Designing a minibinder for the SRP19 protein of Ignisphaera

This site poses a problem of mixed chemistry. Lysines and arginines lie beside aliphatic and aromatic side chains, so a binder has to cover greasy surface without leaving charged groups buried and unpaired. The target is the signal recognition particle 19 kDa protein from Ignisphaera, or possibly one domain of it. Every structure and outcome here is computed, and none is measured.

Target sequence: MDAIMDVKILWMHYFDCSLPRRLGRKLPKHLCIERPKPDEILDACKEIGISCEYLENKKYPRIWYKLSGMILAHTAERKYQLLKKIAVIMLKRRRSKTST

Starting minibinder, 93 residues: GVAAVERELSAFIEATMRAQRAALAADPHVDPYDVEMERQNRIDVAMFEAHQRFWAGFSPDEQRRFNEMQGRLHELANAIGYDAVEAHKRRNQ

The predicted pose of the binder on its target:
């Protein structure tokens, strides 16, 4: 019970613009990320100030269909709010990279 | 075996639906997607913990069946949760 409140599981596909919602995307198109990378999520975690760990699917055989890997986030923040915060940071960082 | 874990996870999923309905009924102003996302997280954690407890002890055939079972339950659990959220929104317009 306590572990559920303090751990949020974030699948890479939650953020992925290339996927329809029926295949696991959890964010609307204006907040999604094209081909998200684990490091981008981990960097967003650092900016928010929470501990996150990436678990490669090779070490944790796929539990669900087409998973690319999962992030364990250690936080009491509610999952949907956390997803939105991470996506905003990821989008902001990608836009900065394409700036001249 | 795999069937016993399926029964345990199915019962847990049903319990999370009862908790979701109670949470939505208790506060008509709560964001139903927020409630549903927390429910999905509880299911994800339970499935991850079941994997941690049982995977190494399963034969390769059992591992294939375990993955297929978890995939079916995950898809079903998400679909029924989403449907319940949409029905709640219609009732509370």
């Amino acid at each position: 019970m306590d572990a559920i409140m303090d751990v949020k599981i974030l699948w890479m596909h939650y953020f992925d613009c290339s996927l329809p919602r029926r295949l696991g995307r959890k964010l609307p198109k204006h907040l999604c990320i094209e081909r998200p990378k684990p490091d981008e999520i981990l960097d967003a975690c650092k900016e928010i100030g929470i501990s996150c760990e990436y678990l490669e699917n090779k070490k944790y055989p796929r539990i669900w269909y087409k998973l690319s890997g999962m992030i364990l986030a250690h936080t009491a923040e509610r999952k949907y709010q956390l997803l939105k915060k991470i996506a905003v940071i990821m989008l902001k960082r990608r836009r900065s990279k394409t700036s001249t | 075996g795999v069937a016993a874990v399926e029964r345990e996870l199915s019962a847990f999923i049903e319990a999370t639906m009862r908790a979701q309905r109670a949470a939505l009924a208790a506060d008509p102003h709560v964001d139903p997607y927020d409630v549903e996302m927390e429910r999905q997280n509880r299911i994800d954690v339970a499935m991850f913990e079941a994997h941690q407890r049982f995977w190494a002890g399963f034969s390769p055939d059992e591992q294939r069946r375990f993955n297929e079972m978890q995939g079916r339950l995950h898809e079903l659990a998400n679909a029924i949760g989403y449907d319940a959220v949409e029905a709640h929104k219609r009732r509370n317009q």

The binder meets the target mainly through its second helix, with help from its third. Each candidate applies edits to the running best, initially this starting design, and is compared with it.

1. We begin with D44→W + W55→I, both in binder helix 2. D44 lies against target I9, hydrogen-bonds to target Y14 and forms a salt bridge with target K79; W55 has no lasting contact. The candidate comes out far behind in the prediction, and the model cannot place it reliably. A bulky indole cannot replace a carboxylate's charge pairing, which is a plausible cause, though W55→I may contribute.

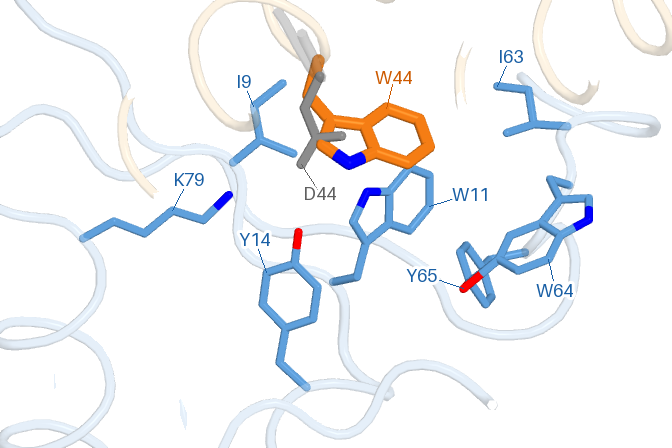
D44→W, with the old side chain in gray, the new one in orange and target residues, including I9, Y14 and K79, in blue. The close-ups each come from a single predicted structure, whose polar contacts are dashed; only those that persist from model to model count as bonds in the text.

2. Next is D34→S + V45→T, on the same helix. D34 rests on target R78 and pairs with its charge, while V45 sits against target I4 and I9. In the prediction, this one comes out behind. Both new side chains only graze the target, and binder E38 loses its salt bridge to target K8. Either the missing charge or a hydroxyl on a nonpolar patch could be responsible.

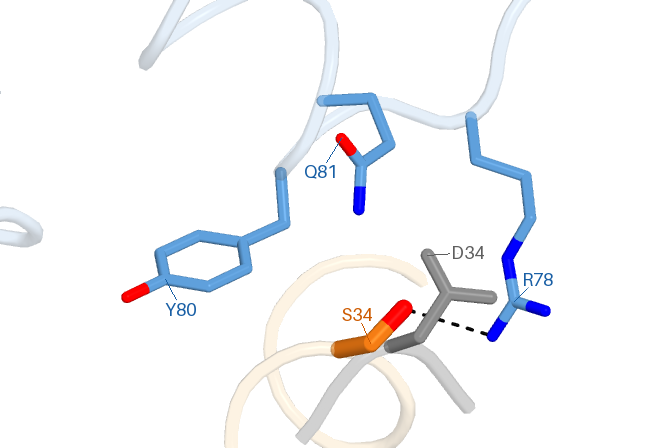
D34→S beside target R78, Y80 and Q81.

3. In R42→K + N78→G, the helix 2 arginine has no regular partner, and the helix 3 asparagine just brushes target K26. The prediction puts the candidate about level, so the running best stays. Neither new residue holds a contact. Binder E38 again loses its bridge to target K8, suggesting that this pairing is dispensable.

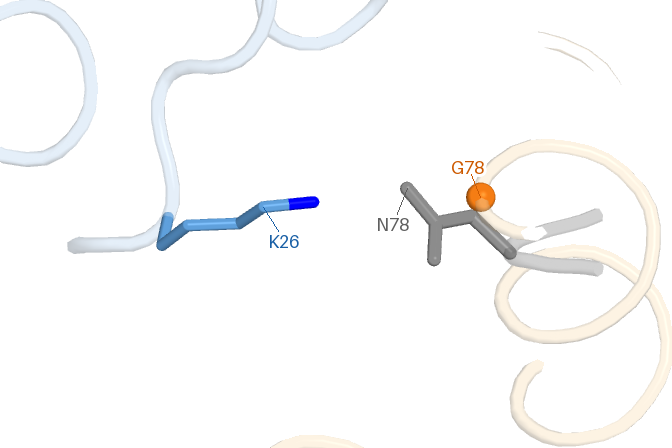
N78→G near target K26.

4. D34→N + E38→Q turns two acids into amides. D34 pairs with target R78; E38 bridges to target K8, leans on R78 and hydrogen-bonds to the backbone of K79. This candidate falls far behind in the prediction, with no dependable pose. Amides keep roughly the same shape, so the likely trouble is lost negative charge opposite a basic surface.

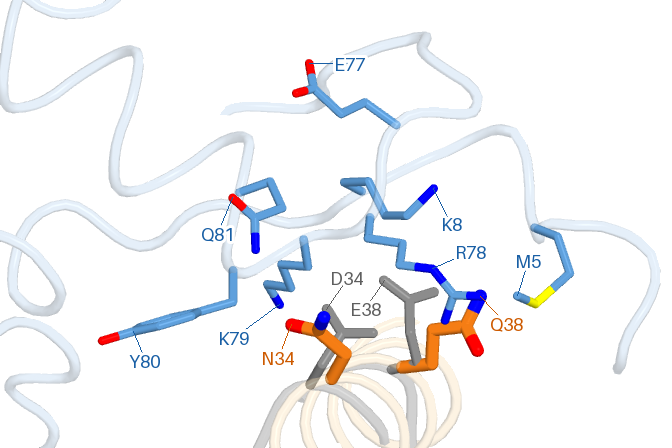
D34→N + E38→Q, with target K8, R78 and K79.

5. Now take F12→Y + Y33→L. F12, in helix 1, makes no persistent contact, and Y33, in helix 2, lies on target Y80. The predicted result is about even, and neither edit is kept. Leucine still covers target Y80, so an aromatic ring seems optional there. Binder D34 and Y82 gain hydrogen bonds to target Q81 and K26 respectively, while binder M37 slips off target K79.

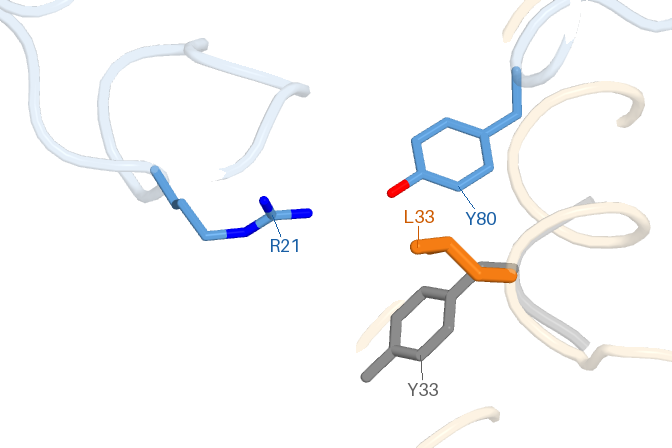
Y33→L, with target R21 and Y80.

6. F12→Y + E49→D changes positions in helices 1 and 2 that have no steady hold on the target. It comes out roughly level in the prediction and is not carried forward. The new tyrosine skims target I4, and the aspartate finds no partner. Binder M47 and H74 stop packing against target W64, at no evident net cost.

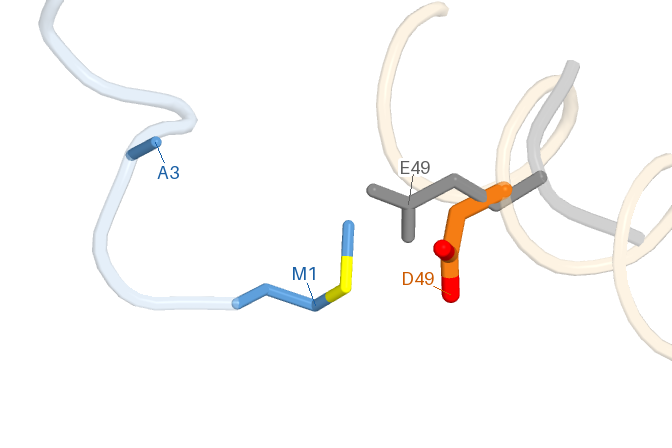
E49→D near target M1 and A3.

7. F12→H + D34→L alters the same helix 1 position along with the acid paired to target R78. The prediction is essentially unchanged, as is the running best. H12 stays unengaged, and the binder shifts, with L34 taking over from binder Y33 against target Y80. The salt bridge at 34 thus appears replaceable, perhaps because nonpolar packing compensates.

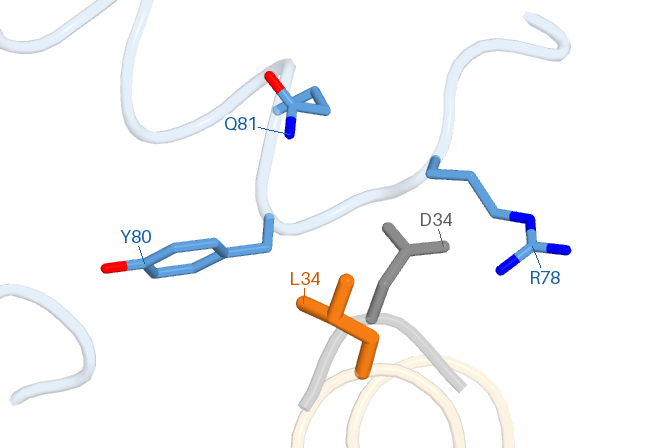
D34→L among target R78, Y80 and Q81.

8. Consider D44→G + F48→S. D44 engages target I9, Y14 and K79, and F48, a turn along the helix, nestles among target I9, L55, Y60 and M70. The pair comes out far behind in the prediction, and no trustworthy pose emerges. Losing a charged anchor, emptying a hydrophobic pocket and putting glycine in a helix could each do harm; we cannot separate them.

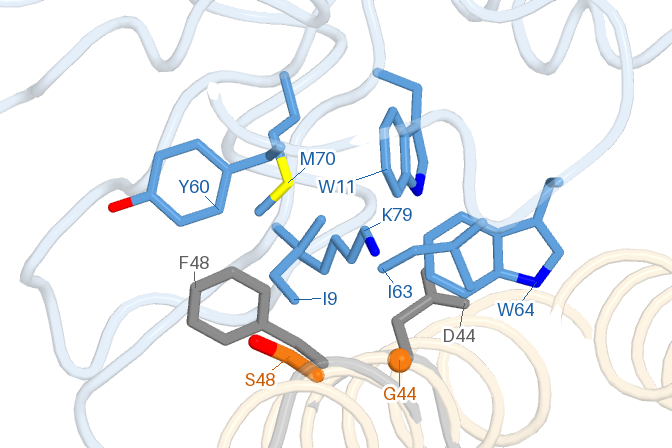
D44→G + F48→S laid onto the earlier design's pose, with target I9, Y60, M70 and K79.

9. N41→W + Q70→I involves helices 2 and 3. N41 hydrogen-bonds to the backbone of target V7 and I9, packs against K8 and K79, and also hydrogen-bonds to K79. Q70 rests on target I63. Here the prediction leaves the candidate far behind. W41 makes only glancing contact, I70 meets target W64, and the binder moves, losing the salt bridges from D34 and E38. Tryptophan probably cannot fit where a small amide meets the target's backbone.

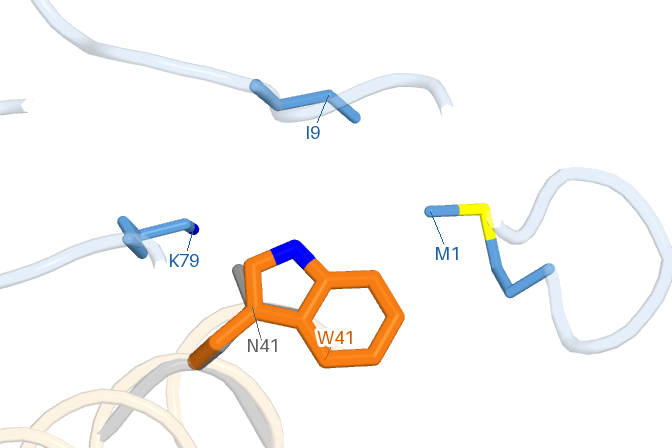
N41→W, with the old binder laid onto the new pose, near target I9 and K79.

10. With N41→D + H74→Q, we change that backbone-bonding asparagine and a helix 3 histidine that packs on and hydrogen-bonds to target W64. The candidate comes out behind in the prediction. D41 forms a salt bridge with target K79 but loses the backbone bonds, Q74 keeps only the packing, and the pose shifts. Aspartate lacks asparagine's hydrogen-bond donor, which may matter more than the added charge.

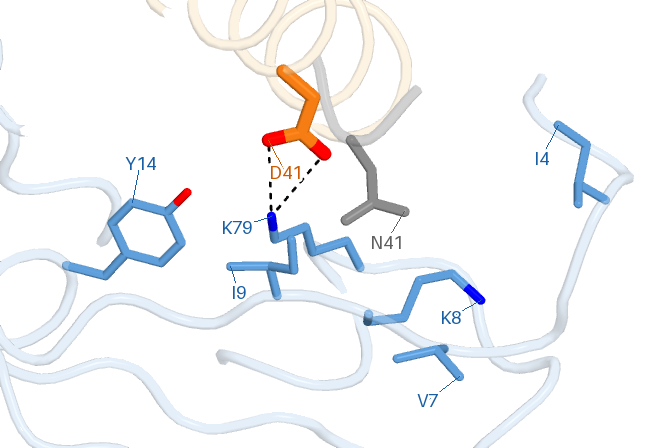
N41→D beside target V7, I9 and K79.

11. D34→S + E38→A shortens the two acids that face target R78, K8 and the K79 backbone. Far behind is where the prediction puts it. S34 scarcely reaches target Y80, and A38 holds nothing. The same serine accompanied a smaller setback in candidate 2, which casts suspicion on losing E38, or on losing both acids together.

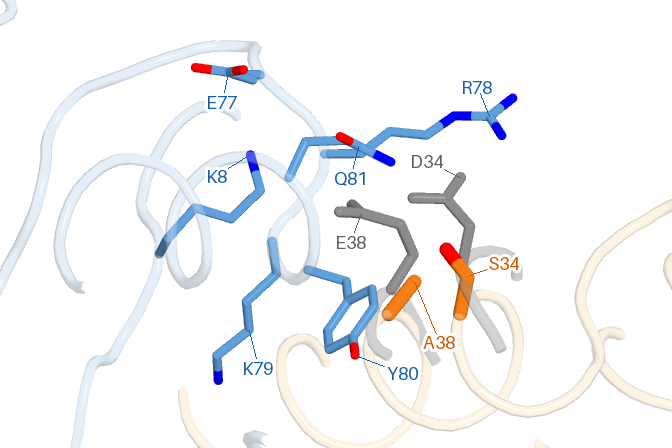
D34→S + E38→A, with target K8, R78, K79 and Y80.

12. E38→Q + N41→D effectively moves a negative charge one turn along the helix, changing the residues that bond to the target backbone at K79 and at V7 and I9. This comes out behind in the prediction. Q38 disengages, and in a shifted pose D41 pairs with target K79 while binder D44 loses that partner. Net charge is unchanged, so its placement seems to matter.

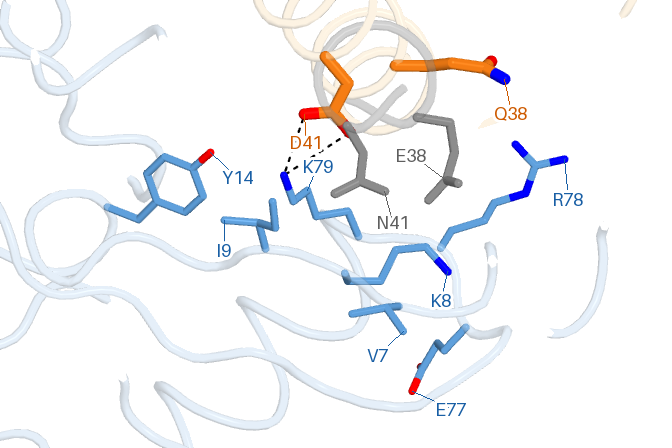
E38→Q + N41→D, with target V7, K8, I9, R78 and K79.

13. F48→Y + H88→F changes the ring seated among target I9, L55, Y60 and M70, plus a helix 3 histidine without a stable contact. The candidate comes out ahead in the prediction and becomes the running best. Y48 keeps target I9, L55 and M70 and trades Y60 for L72; F88 remains unengaged. Binder N78 gains a hydrogen bond to target K26. A better-seated ring is a reasonable explanation, although the edits are not tested separately.

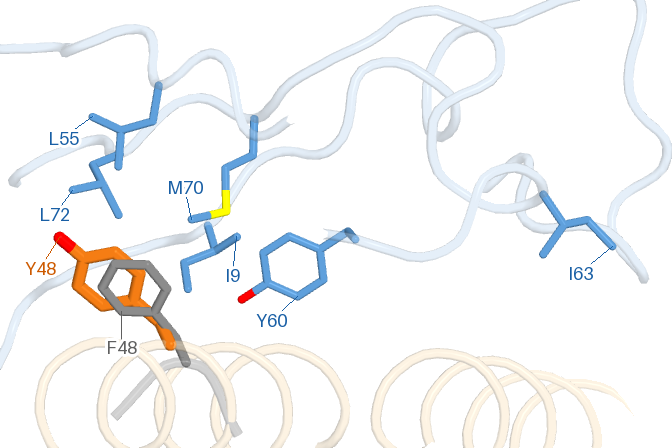
F48→Y among target I9, L55, Y60, M70 and L72.

14. On that background comes D44→L + E75→K. D44 now hydrogen-bonds to target W11 as well as Y14, still touching I9 and pairing with K79. E75, in helix 3, has no fixed partner. The prediction places this far behind, without a credible pose. Leucine is close to aspartate in size, so lost polar bonding is the likelier problem, perhaps compounded by adding lysine near a basic target.

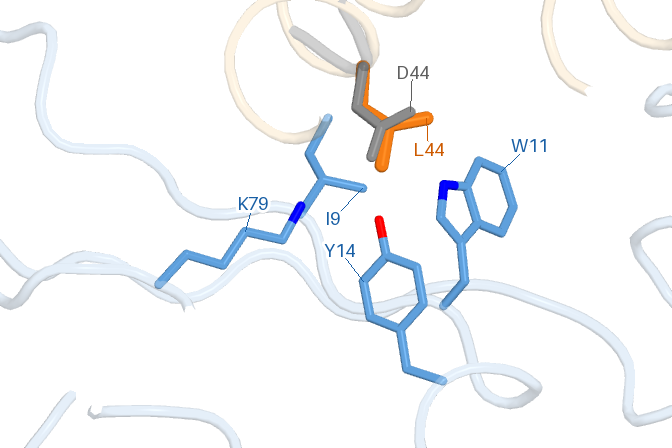
D44→L laid onto the earlier design's pose, with target I9, W11, Y14 and K79.

15. V45→S + E75→F replaces the valine against target I9 and the same unpartnered glutamate. It comes out far behind in the prediction. F75 finds target L23, but S45 hardly touches target V7 and I9, and binder D34 loses its bridge to target R78. As with threonine earlier, a hydroxyl at 45 may suit this patch poorly, though losing E75 could also count.

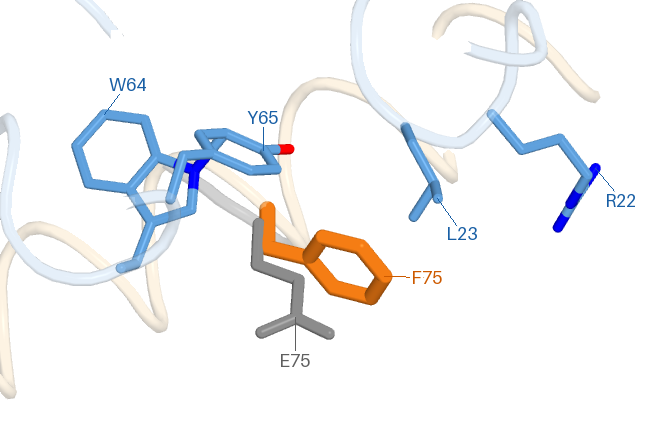
E75→F near target R22, L23, W64 and Y65.

16. Q20→M + F66→L changes residues in helices 1 and 3, neither in sustained contact with the target. The prediction has this candidate ahead, making it the running best. The new residues make no steady contact either, yet binder M47, Y48 and H51 now pack against target W64, while a few contacts elsewhere lapse. Repacking within the binder may adjust how its helices meet the target.

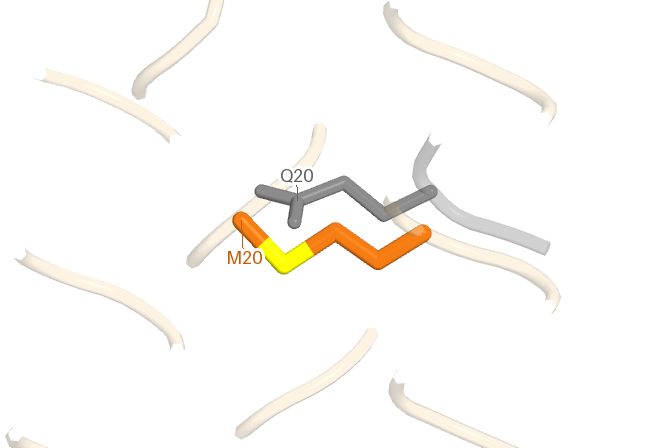
Q20→M, with no target residue close enough to be drawn.

17. R39→Y + I80→L, in helices 2 and 3, likewise changes residues with no regular target partner. It comes out ahead in the prediction, and both edits are kept. Neither new side chain engages the target, but hydrogen bonds appear from binder D34 to target Q81, binder H74 to target H13, and binder E75 to target Y65. The effect is presumably indirect; the contacts do not reveal how it arises.

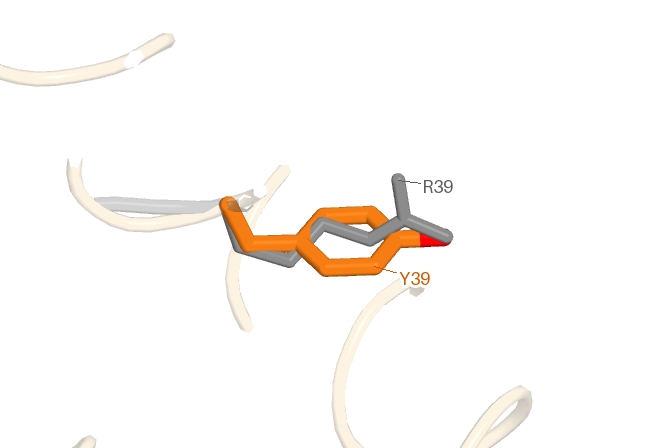
R39→Y, with no target residue near enough to be shown.

The best design overall is candidate 17, carrying Q20→M + R39→Y + F48→Y + F66→L + I80→L + H88→F. It comes out far ahead of the start in the prediction, with a confidently modelled interface.

Final sequence: GVAAVERELSAFIEATMRAMRAALAADPHVDPYDVEMEYQNRIDVAMYEAHQRFWAGFSPDEQRRLNEMQGRLHELANALGYDAVEAFKRRNQ

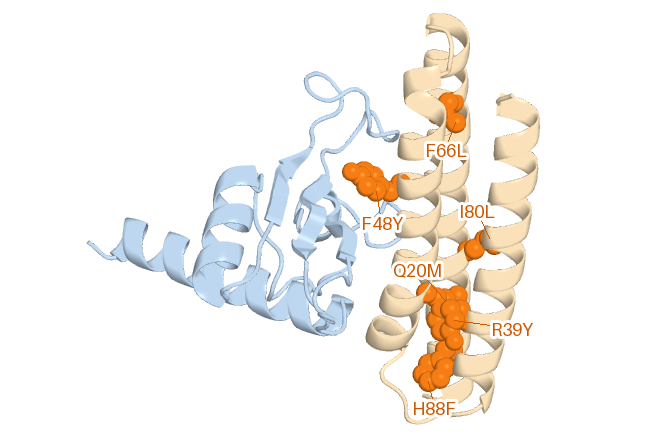
The whole final complex, with the target pale blue, the binder pale orange and side chains that differ from the start as orange spheres.

So what does this target want? The predictions favor a precise polar core on binder helix 2: glutamate at 38 for target R78 and the K79 backbone, asparagine at 41 for the backbone of target V7 and I9, and aspartate at 44 for target W11, Y14 and K79. Every candidate that changes one of these falls behind, though always with a second edit present.

Around that core, they favor nonpolar packing: methionine at 37 against target Y14 and Y80, and an aromatic ring at 48, tyrosine in the best design, against target I9, L55, M70 and L72. Binder M47, Y48, H51, Q70 and H74 surround target W64. Positions 33 and 34 appear to tolerate leucine, and edits away from the contact surface are worth exploring.

The predictions argue against removing both acids at 34 and 38, putting bulk or charge at 41, stripping the carboxylate from 44, or placing small hydroxyl side chains at 45 or 48.